A binder for this site had to suit two kinds of chemistry at once: helical surface where small hydrophobic side chains lay among charged ones, and loops whose exposed backbone offered hydrogen bonds. The target was protease synthase and sporulation negative regulatory protein PAI 1, from Micrococcales.

Target sequence: MSIPDPAVAPSAPSLRVAAPADTDDVAALAARTFALACPPTTTAEAIAEHIRTVLSPARFRAHLADPARRVVVAEVDGQTVGYTMVVAAPPADPDVAGALRLRPEIELSKVYVEAGSHGVGVARPLMAETLRIARELAGESGRDAGAGIWLGVNEHNARAIRFYERSGFRIVGTRSFRLSDAVETDHVMERALVATA

Starting minibinder, 88 residues: FEEQLAGYLFESDEVEEVIVEMRNGGKRVLDVFVRLKSNDPEVLKLEANRVAAISVAFGIAENADEVNVRVETADGKDVREKTYKLKD

Computed backbone of the complex, before any changes:
Amino acid sequence: MSIPDPAVAPSAPSLRVAAPADTDDVAALAARTFALACPPTTTAEAIAEHIRTVLSPARFRAHLADPARRVVVAEVDGQTVGYTMVVAAPPADPDVAGALRLRPEIELSKVYVEAGSHGVGVARPLMAETLRIARELAGESGRDAGAGIWLGVNEHNARAIRFYERSGFRIVGTRSFRLSDAVETDHVMERALVATA
Amino acid sequence: FEEQLAGYLFESDEVEEVIVEMRNGGKRVLDVFVRLKSNDPEVLKLEANRVAAISVAFGIAENADEVNVRVETADGKDVREKTYKLKD
Repeated sequence: MSIPDPAVAPSAPSLRVAAPADTDDVAALAARTFALACPPTTTAEAIAEHIRTVLSPARFRAHLADPARRVVVAEVDGQTVGYTMVVAAPPADPDVAGALRLRPEIELSKVYVEAGSHGVGVARPLMAETLRIARELAGESGRDAGAGIWLGVNEHNARAIRFYERSGFRIVGTRSFRLSDAVETDHVMERALVATA
Repeated sequence: FEEQLAGYLFESDEVEEVIVEMRNGGKRVLDVFVRLKSNDPEVLKLEANRVAAISVAFGIAENADEVNVRVETADGKDVREKTYKLKD
């Protein structure tokens, strides 16, 4: 029985934009959550290489210093249990650029929450704060009526797609990439950042 | 963290026992042992990869120098064991 007693409400997450002092904690969380999200056939060597090159403390320090990026962290009982990253930059992939309808474009480039009881009730509040931060990032001039946020998600990841749909994203296109001899396809999903009544 | 890692490793229905220990001497070495409920070699292959992947990720997150992973079948007759060096 790993599910908490239903008579005790889970602690609500504390949400905030990560500061440079958070670098090591965010990098450690990214490492743990990446491995847990990988298919069971992903080798430990591949995971270590990705962590070393993409999710390292040096990379997160650079992300936290980049004015075009924001990292939002979720904490429960003093522990960092989830994070997102948004990026205010045009997409480099022309298939993505052609599918997106809203401007300016914000990329939701990372969404990770710890599995199990540590991450219970975290994903929705984290997404809500992430959307708020993305709107701020997009609308520095106060002209964010057309701003949008987008993501790519593997077409077979039904759980993630459902979560993003419930968060107001919709599929607007696809992008493809080659994995070994197979072509893999992501959905490109987009939603408006303008608050709705 | 050792309890957290053990908890994640136990999330598989195939796992019977987990022992996790970080040793701190001249090097930080993370030792991970898992015994499975099954003697099936294909279960061992998949579970050993899963255990190694999670353990290496935790080792990096906890600044370990090495991770030693040992996974064995219920009867102990088939074993997968590997050391991962995490630092230059």

All structures and binding effects described here were predicted by computation, not measured. At the start, the binder's second helix lay along the target from Ala28 to Ile51, while its first helix reached the target loop at Glu114 and Ala115. Each mutant was made from the best design so far, and edits always name binder residues.

The first mutant, Phe58→Leu/Ile60→Val, shrank two side chains on the second helix. Phe58 had rested against target Arg32, and Ile60 against target Ala48 and Ile51. Judged against the starting design, its predicted hold was far looser. No reliable binding pose emerged; the smaller side chains may have fallen short of their partners.

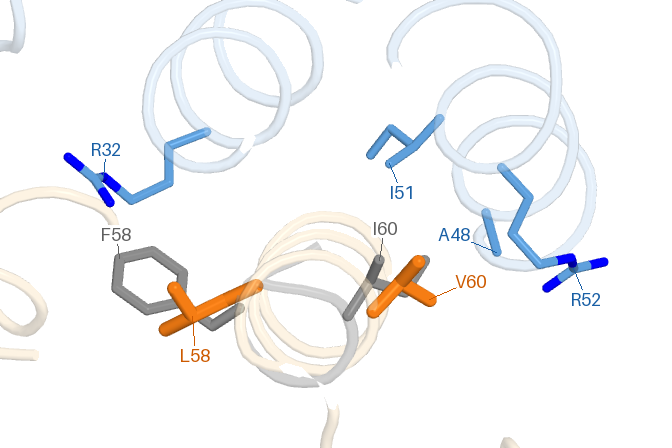
Phe58→Leu/Ile60→Val near target Arg32, Ala48 and Ile51, with old side chains in gray, new ones in orange and target residues in blue. Throughout, dashed lines are the polar contacts of just the one model drawn; the text follows the consensus of the predictions, so the two can differ.

Gln4→Arg/Tyr8→His altered the first helix. Both old residues had hydrogen-bonded to target Glu114, and Tyr8 had also packed against target Leu36 and Ala115. This binder was predicted to outperform the starting design, and it became the best design so far. Arg4 formed a salt bridge with Glu114, despite lying near the target's positive Arg32, while His8 kept the Leu36 contact. The charge pair plausibly helped, though the two edits could not be separated.

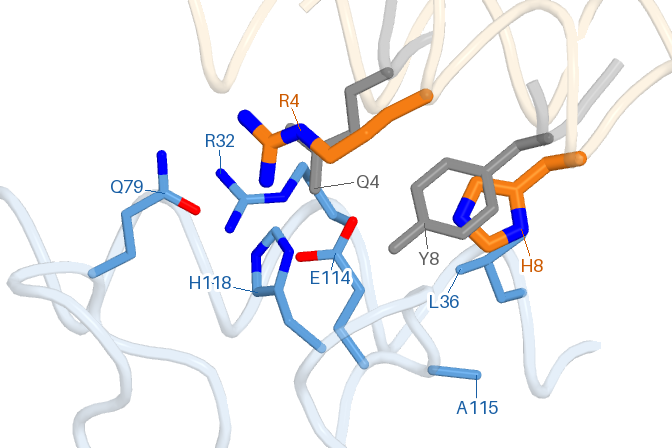
Gln4→Arg/Tyr8→His beside target Arg32, Leu36, Glu114 and Ala115.

Arg4→Glu/His8→Tyr reversed the charge facing target Glu114 and restored tyrosine where histidine had touched target Leu36. Under these edits, the modelled interface became much weaker. Tyr8 regained its hydrogen bond to Glu114, but Glu4 set a negative charge beside that same carboxylate. Trading attraction for repulsion was the likely cost.

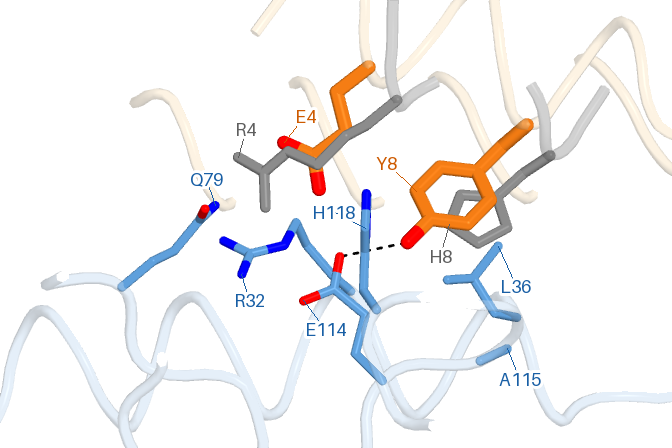
Arg4→Glu/His8→Tyr with target Arg32, Leu36 and Glu114.

Arg4→Met/Asn49→Ser replaced both the partner of target Glu114 and a second-helix amide that had hydrogen-bonded to the backbone of target Pro40 and Thr42. The mutant's computed grip was looser than before. Met4 lay against target Arg32, Glu114 and His118, Ser49 kept only the Pro40 bond, and binder His8 picked up target Ala115. The added packing apparently did not repay the lost polar interactions.

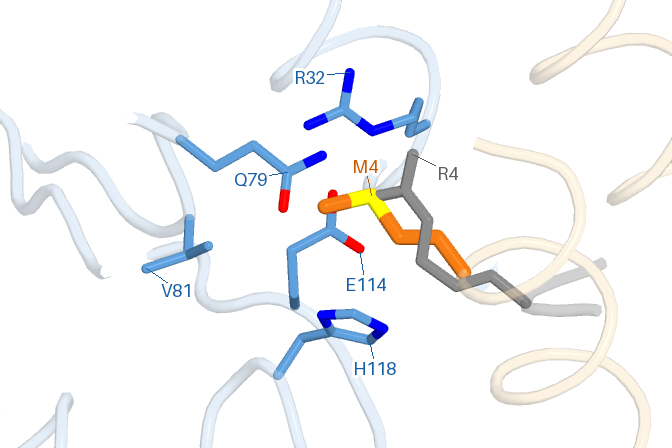
Arg4→Met among target Arg32, Glu114 and His118.

His8→Val/Val56→Met edited both helices, where His8 had met target Leu36 and Val56 had met target Ala44. In the prediction, the pair seemed to hurt binding badly. The binder could not be placed with confidence. Valine, which forms helices relatively poorly, may have been ill suited to position 8, or methionine too long for position 56.

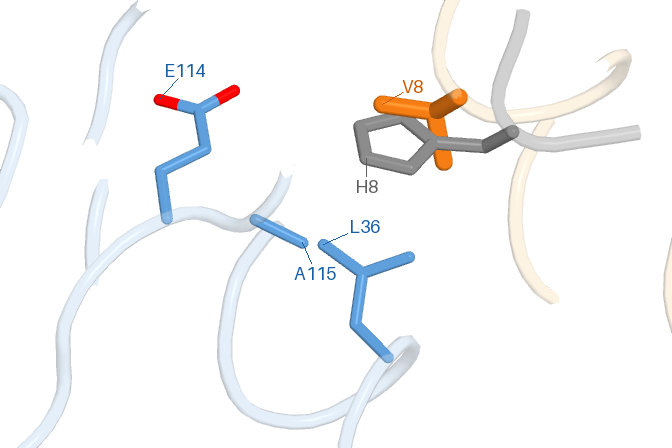
His8→Val near target Leu36, Glu114 and Ala115.

Asn49→Gln/Phe58→Leu lengthened the amide bonded to target Pro40 and Thr42 and removed a ring that, in the best design so far, touched target Arg32 and Leu36. In sum, it was a large predicted setback, with no dependable pose. Hydrogen bonds demand precise geometry, so an extra methylene could have spoiled them, but Leu58 had already appeared in another poor mutant.

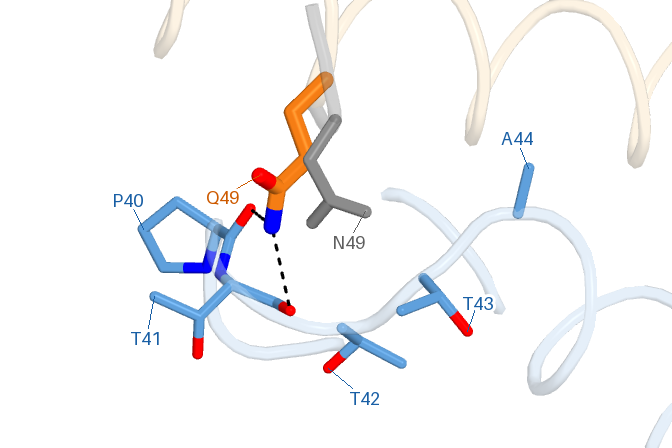
Asn49→Gln beside target Pro40, Thr41 and Thr42.

Asn49→Gln/Ala61→Ile combined the same edit at the target's Pro40 loop with enlargement of a second-helix alanine that had sat against target Ala28 and Arg32. Compared with the best design so far, the expected hold was much looser. No trustworthy contacts could be read. Suspicion of Gln49 grew, although crowding by Ile61 was also plausible.

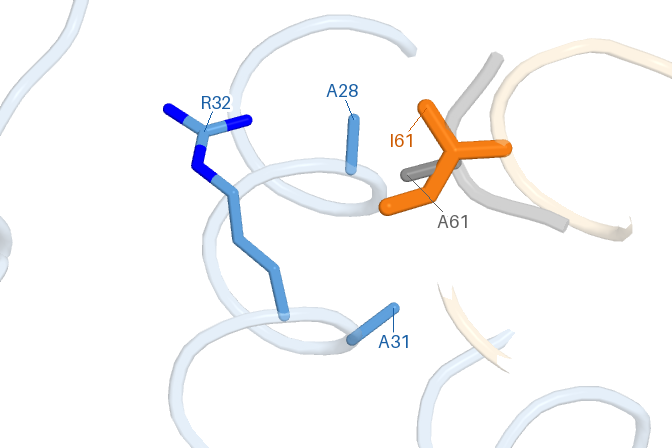
Ala61→Ile facing target Ala28, Ala31 and Arg32.

Ala53→Trp/Phe58→Asp also changed the second helix. Ala53 had only grazed target Ala35, Thr42, Ala44 and Ile47, while Phe58 had covered target Arg32 and Leu36. The binder was predicted to underperform the best design so far by a wide margin, and its placement was uncertain. Light contact need not mean room for tryptophan, and aspartate, although opposite in charge to Arg32, probably could not replace a ring's nonpolar surface.

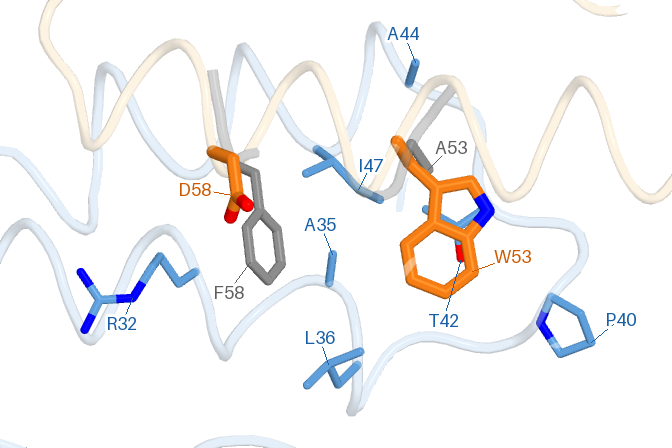
Ala53→Trp/Phe58→Asp with target Arg32, Ala35, Leu36 and Ile47.

In Arg50→Val/Val56→Leu, on the same helix, the old arginine had brushed target Pro40 and the old valine had packed against target Ala44. With these edits, the computed interface became far weaker. No convincing complex was found, so contacts could not explain the loss. Leucine may have fitted poorly, or Val50 may have destabilized the helix.

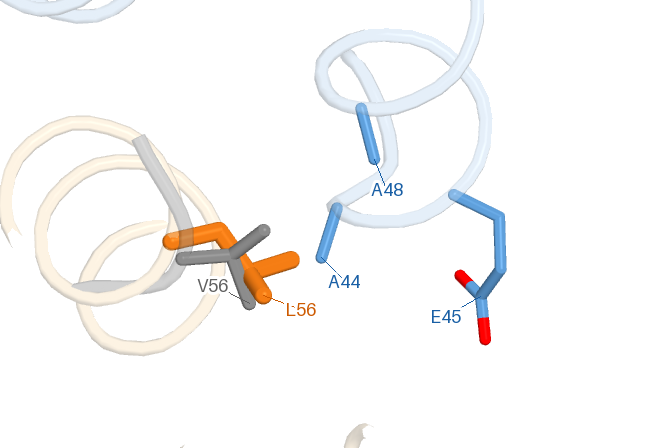
Val56→Leu, laid onto the earlier design's pose, near target Ala44, Glu45 and Ala48.

Asn49→Met/Val56→Ile removed the amide that bonded to target Pro40 and Thr42 and added a carbon opposite target Ala44. The predicted grip was far looser than before, and the pose was unresolved. Methionine's side chain could not donate asparagine's hydrogen bonds, which offered one explanation; extra bulk at position 56 offered another.

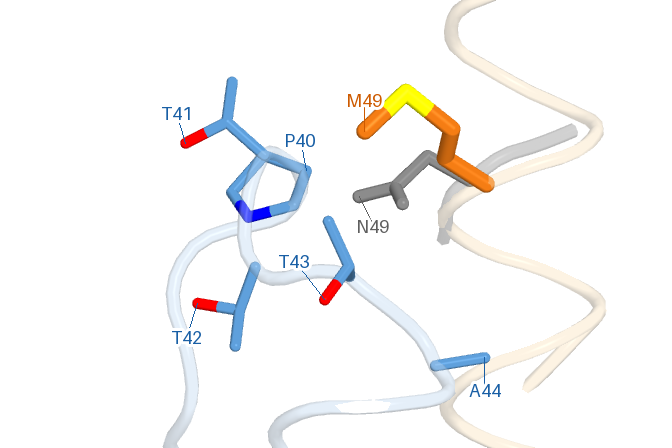
Asn49→Met beside the target segment from Pro40 to Ala44.

Ile54→Ser/Ala57→Val edited the middle of the second helix. Ile54 had leaned on target Leu36, and Ala57 had lightly touched target Ala31, Ala35, Ile47 and Ile51. As modelled, these edits seemed to harm binding severely, leaving no credible pose. Serine presumably gave up hydrophobic packing, while a branched valine may have held the helices apart.

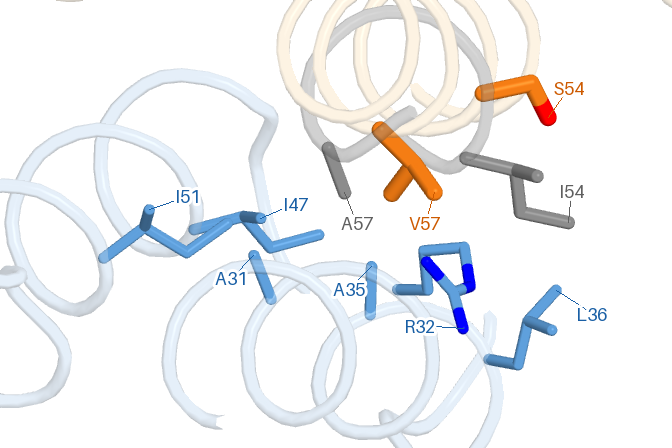
Ile54→Ser/Ala57→Val with target Ala31, Ala35, Leu36, Ile47 and Ile51.

Asn49→Leu/Phe58→Tyr made the partner of target Pro40 and Thr42 nonpolar and added a hydroxyl to the ring lying on target Arg32 and Leu36. Overall, it was a predicted setback. Leu49 merely skimmed target Pro40 and Thr41, and binder Ile54 lost its contact with Leu36. Tyr58 stayed on Arg32 and hydrogen-bonded to target Glu114, while the first helix gained packing against target Ala115 and His118. These gains apparently failed to offset the losses along the second helix.

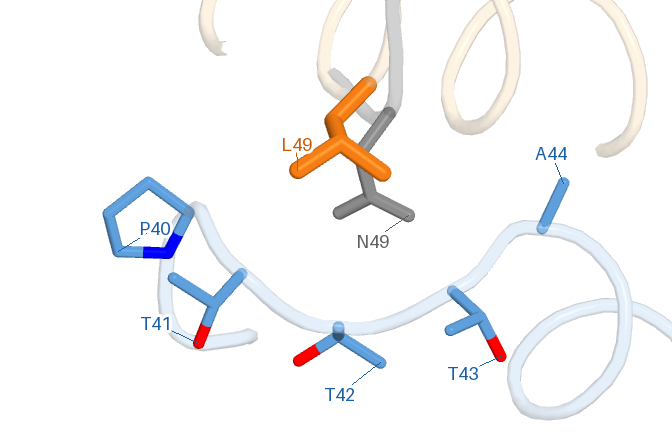
Asn49→Leu near target Pro40, Thr41 and Thr42.

Asn49→Leu/Arg50→Val replaced two polar neighbours, the first bonded to the backbone of target Pro40 and Thr42, the second in faint contact with Pro40. Against the best design so far, the modelled hold was far looser. No reliable pose was obtained. Since Leu49 had allowed one in the preceding mutant, Val50 may have added damage, or Tyr58 may have compensated there.

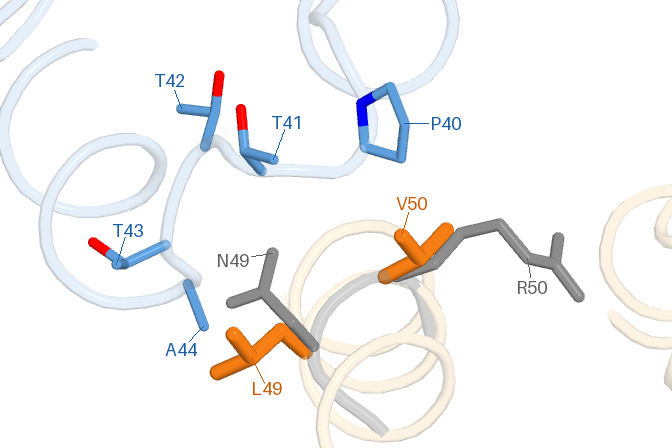
Asn49→Leu/Arg50→Val, laid onto the earlier design's pose, beside target Pro40 to Ala44.

Glu47→Asn/Ala57→Gly neutralized a second-helix residue with no steady target contact and removed the methyl that had grazed target Ala31, Ala35, Ile47 and Ile51. This binder was predicted to outperform the best design so far, and both edits were carried forward alongside Arg4 and His8. Asn47 still had no lasting partner, and Gly57 only brushed target Ala31, Arg32 and Ile51. The new contacts arose on the first helix: Arg4 packed against target His118, and His8 exchanged target Leu36 for hydrogen bonds to the backbone of target Arg32 and Ala115. Glycine may have let the binder settle differently, although removing the negative charge could also have mattered.

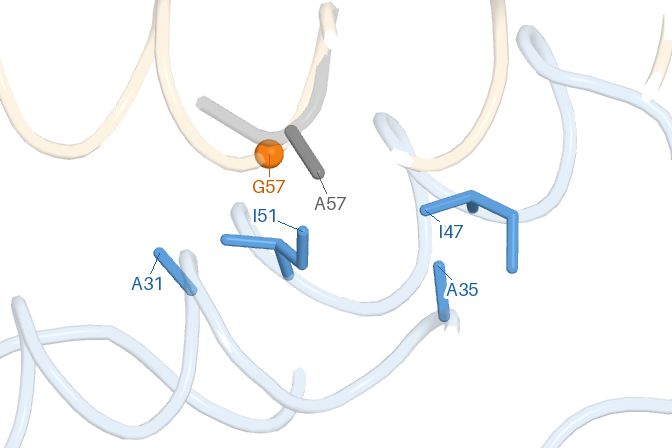
Ala57→Gly opposite target Ala31, Ala35, Ile47 and Ile51.

Arg4→Gln/Gly57→Ala restored two starting residues. Arg4 had by now engaged target Gln79 and His118 as well as Glu114, whereas Gly57 had scarcely touched the target helices. Under these edits, the predicted interface became much weaker. Gln4 kept just a hydrogen bond to Glu114. Binder His8 returned to target Leu36 and lost its bonds to target Arg32 and Glu114, while binder Arg50 gained bonds to the backbone of target Leu36 and Cys38. Both the missing salt bridge and the restored methyl could have contributed.

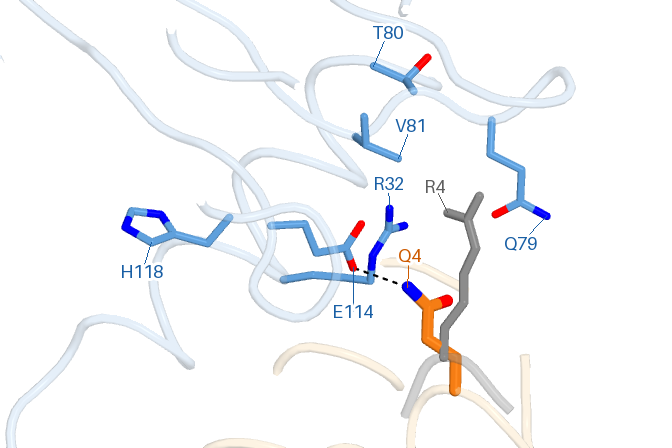
Arg4→Gln among target Arg32, Gln79, Glu114 and His118.

Glu11→Asp/Glu66→Leu shortened a first-helix acid that had touched target Ala115, bonded to the backbone of target Gly116 and formed a salt bridge with target Arg159. Glu66, on the third strand, had made no steady contact. The expected grip was about as tight as before, and the edits were not kept. Asp11 lost the Gly116 bond but retained the other interactions, suggesting that this bond was dispensable.

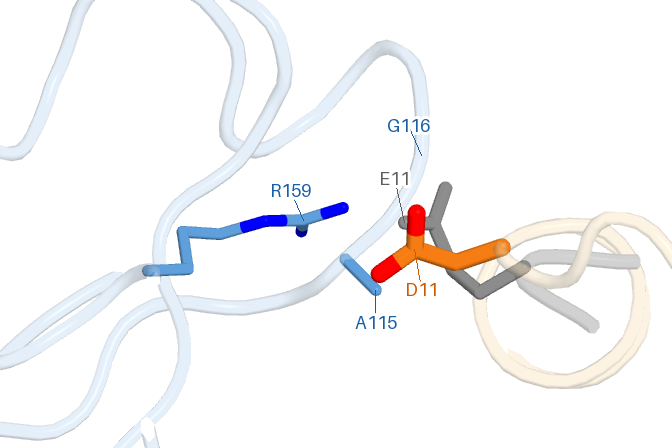
Glu11→Asp with target Ala115, Gly116 and Arg159.

The best design overall carried Gln4→Arg/Tyr8→His/Glu47→Asn/Ala57→Gly. It was predicted to bind far better than the start, with a confidently modelled interface.

Final sequence: FEERLAGHLFESDEVEEVIVEMRNGGKRVLDVFVRLKSNDPEVLKLNANRVAAISVGFGIAENADEVNVRVETADGKDVREKTYKLKD

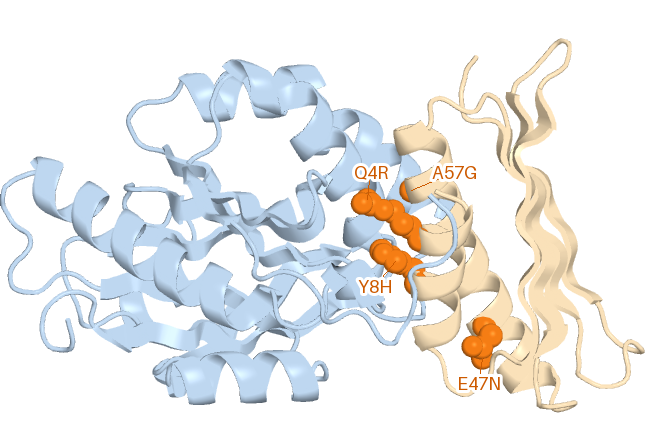
The final complex, with the target in pale blue, the binder in pale orange and side chains that differ from the start as orange spheres.

The predictions favored a polar first helix on the binder: arginine at position 4 to pair with target Glu114, histidine at 8 to bond with the target backbone, and an acid of either length at 11 facing target Arg159. On the second helix they favored Asn49 for the backbone of target Pro40 and Thr42, very small residues at 53, 57 and 61, and hydrophobic packing from Ile54, Val56, Phe58 and Ile60. Binder Lys82 and Tyr84, never edited, completed the interface at target Glu45 and Ala44.

Because edits always came in pairs, each positional preference remained an inference. Within that limit, the predictions argued against removing or reversing the binder's charge at 4, replacing Asn49, placing valine at 50, adding bulk at 53, 56, 57 or 61, and shrinking the hydrophobic side chains at 54, 58 or 60.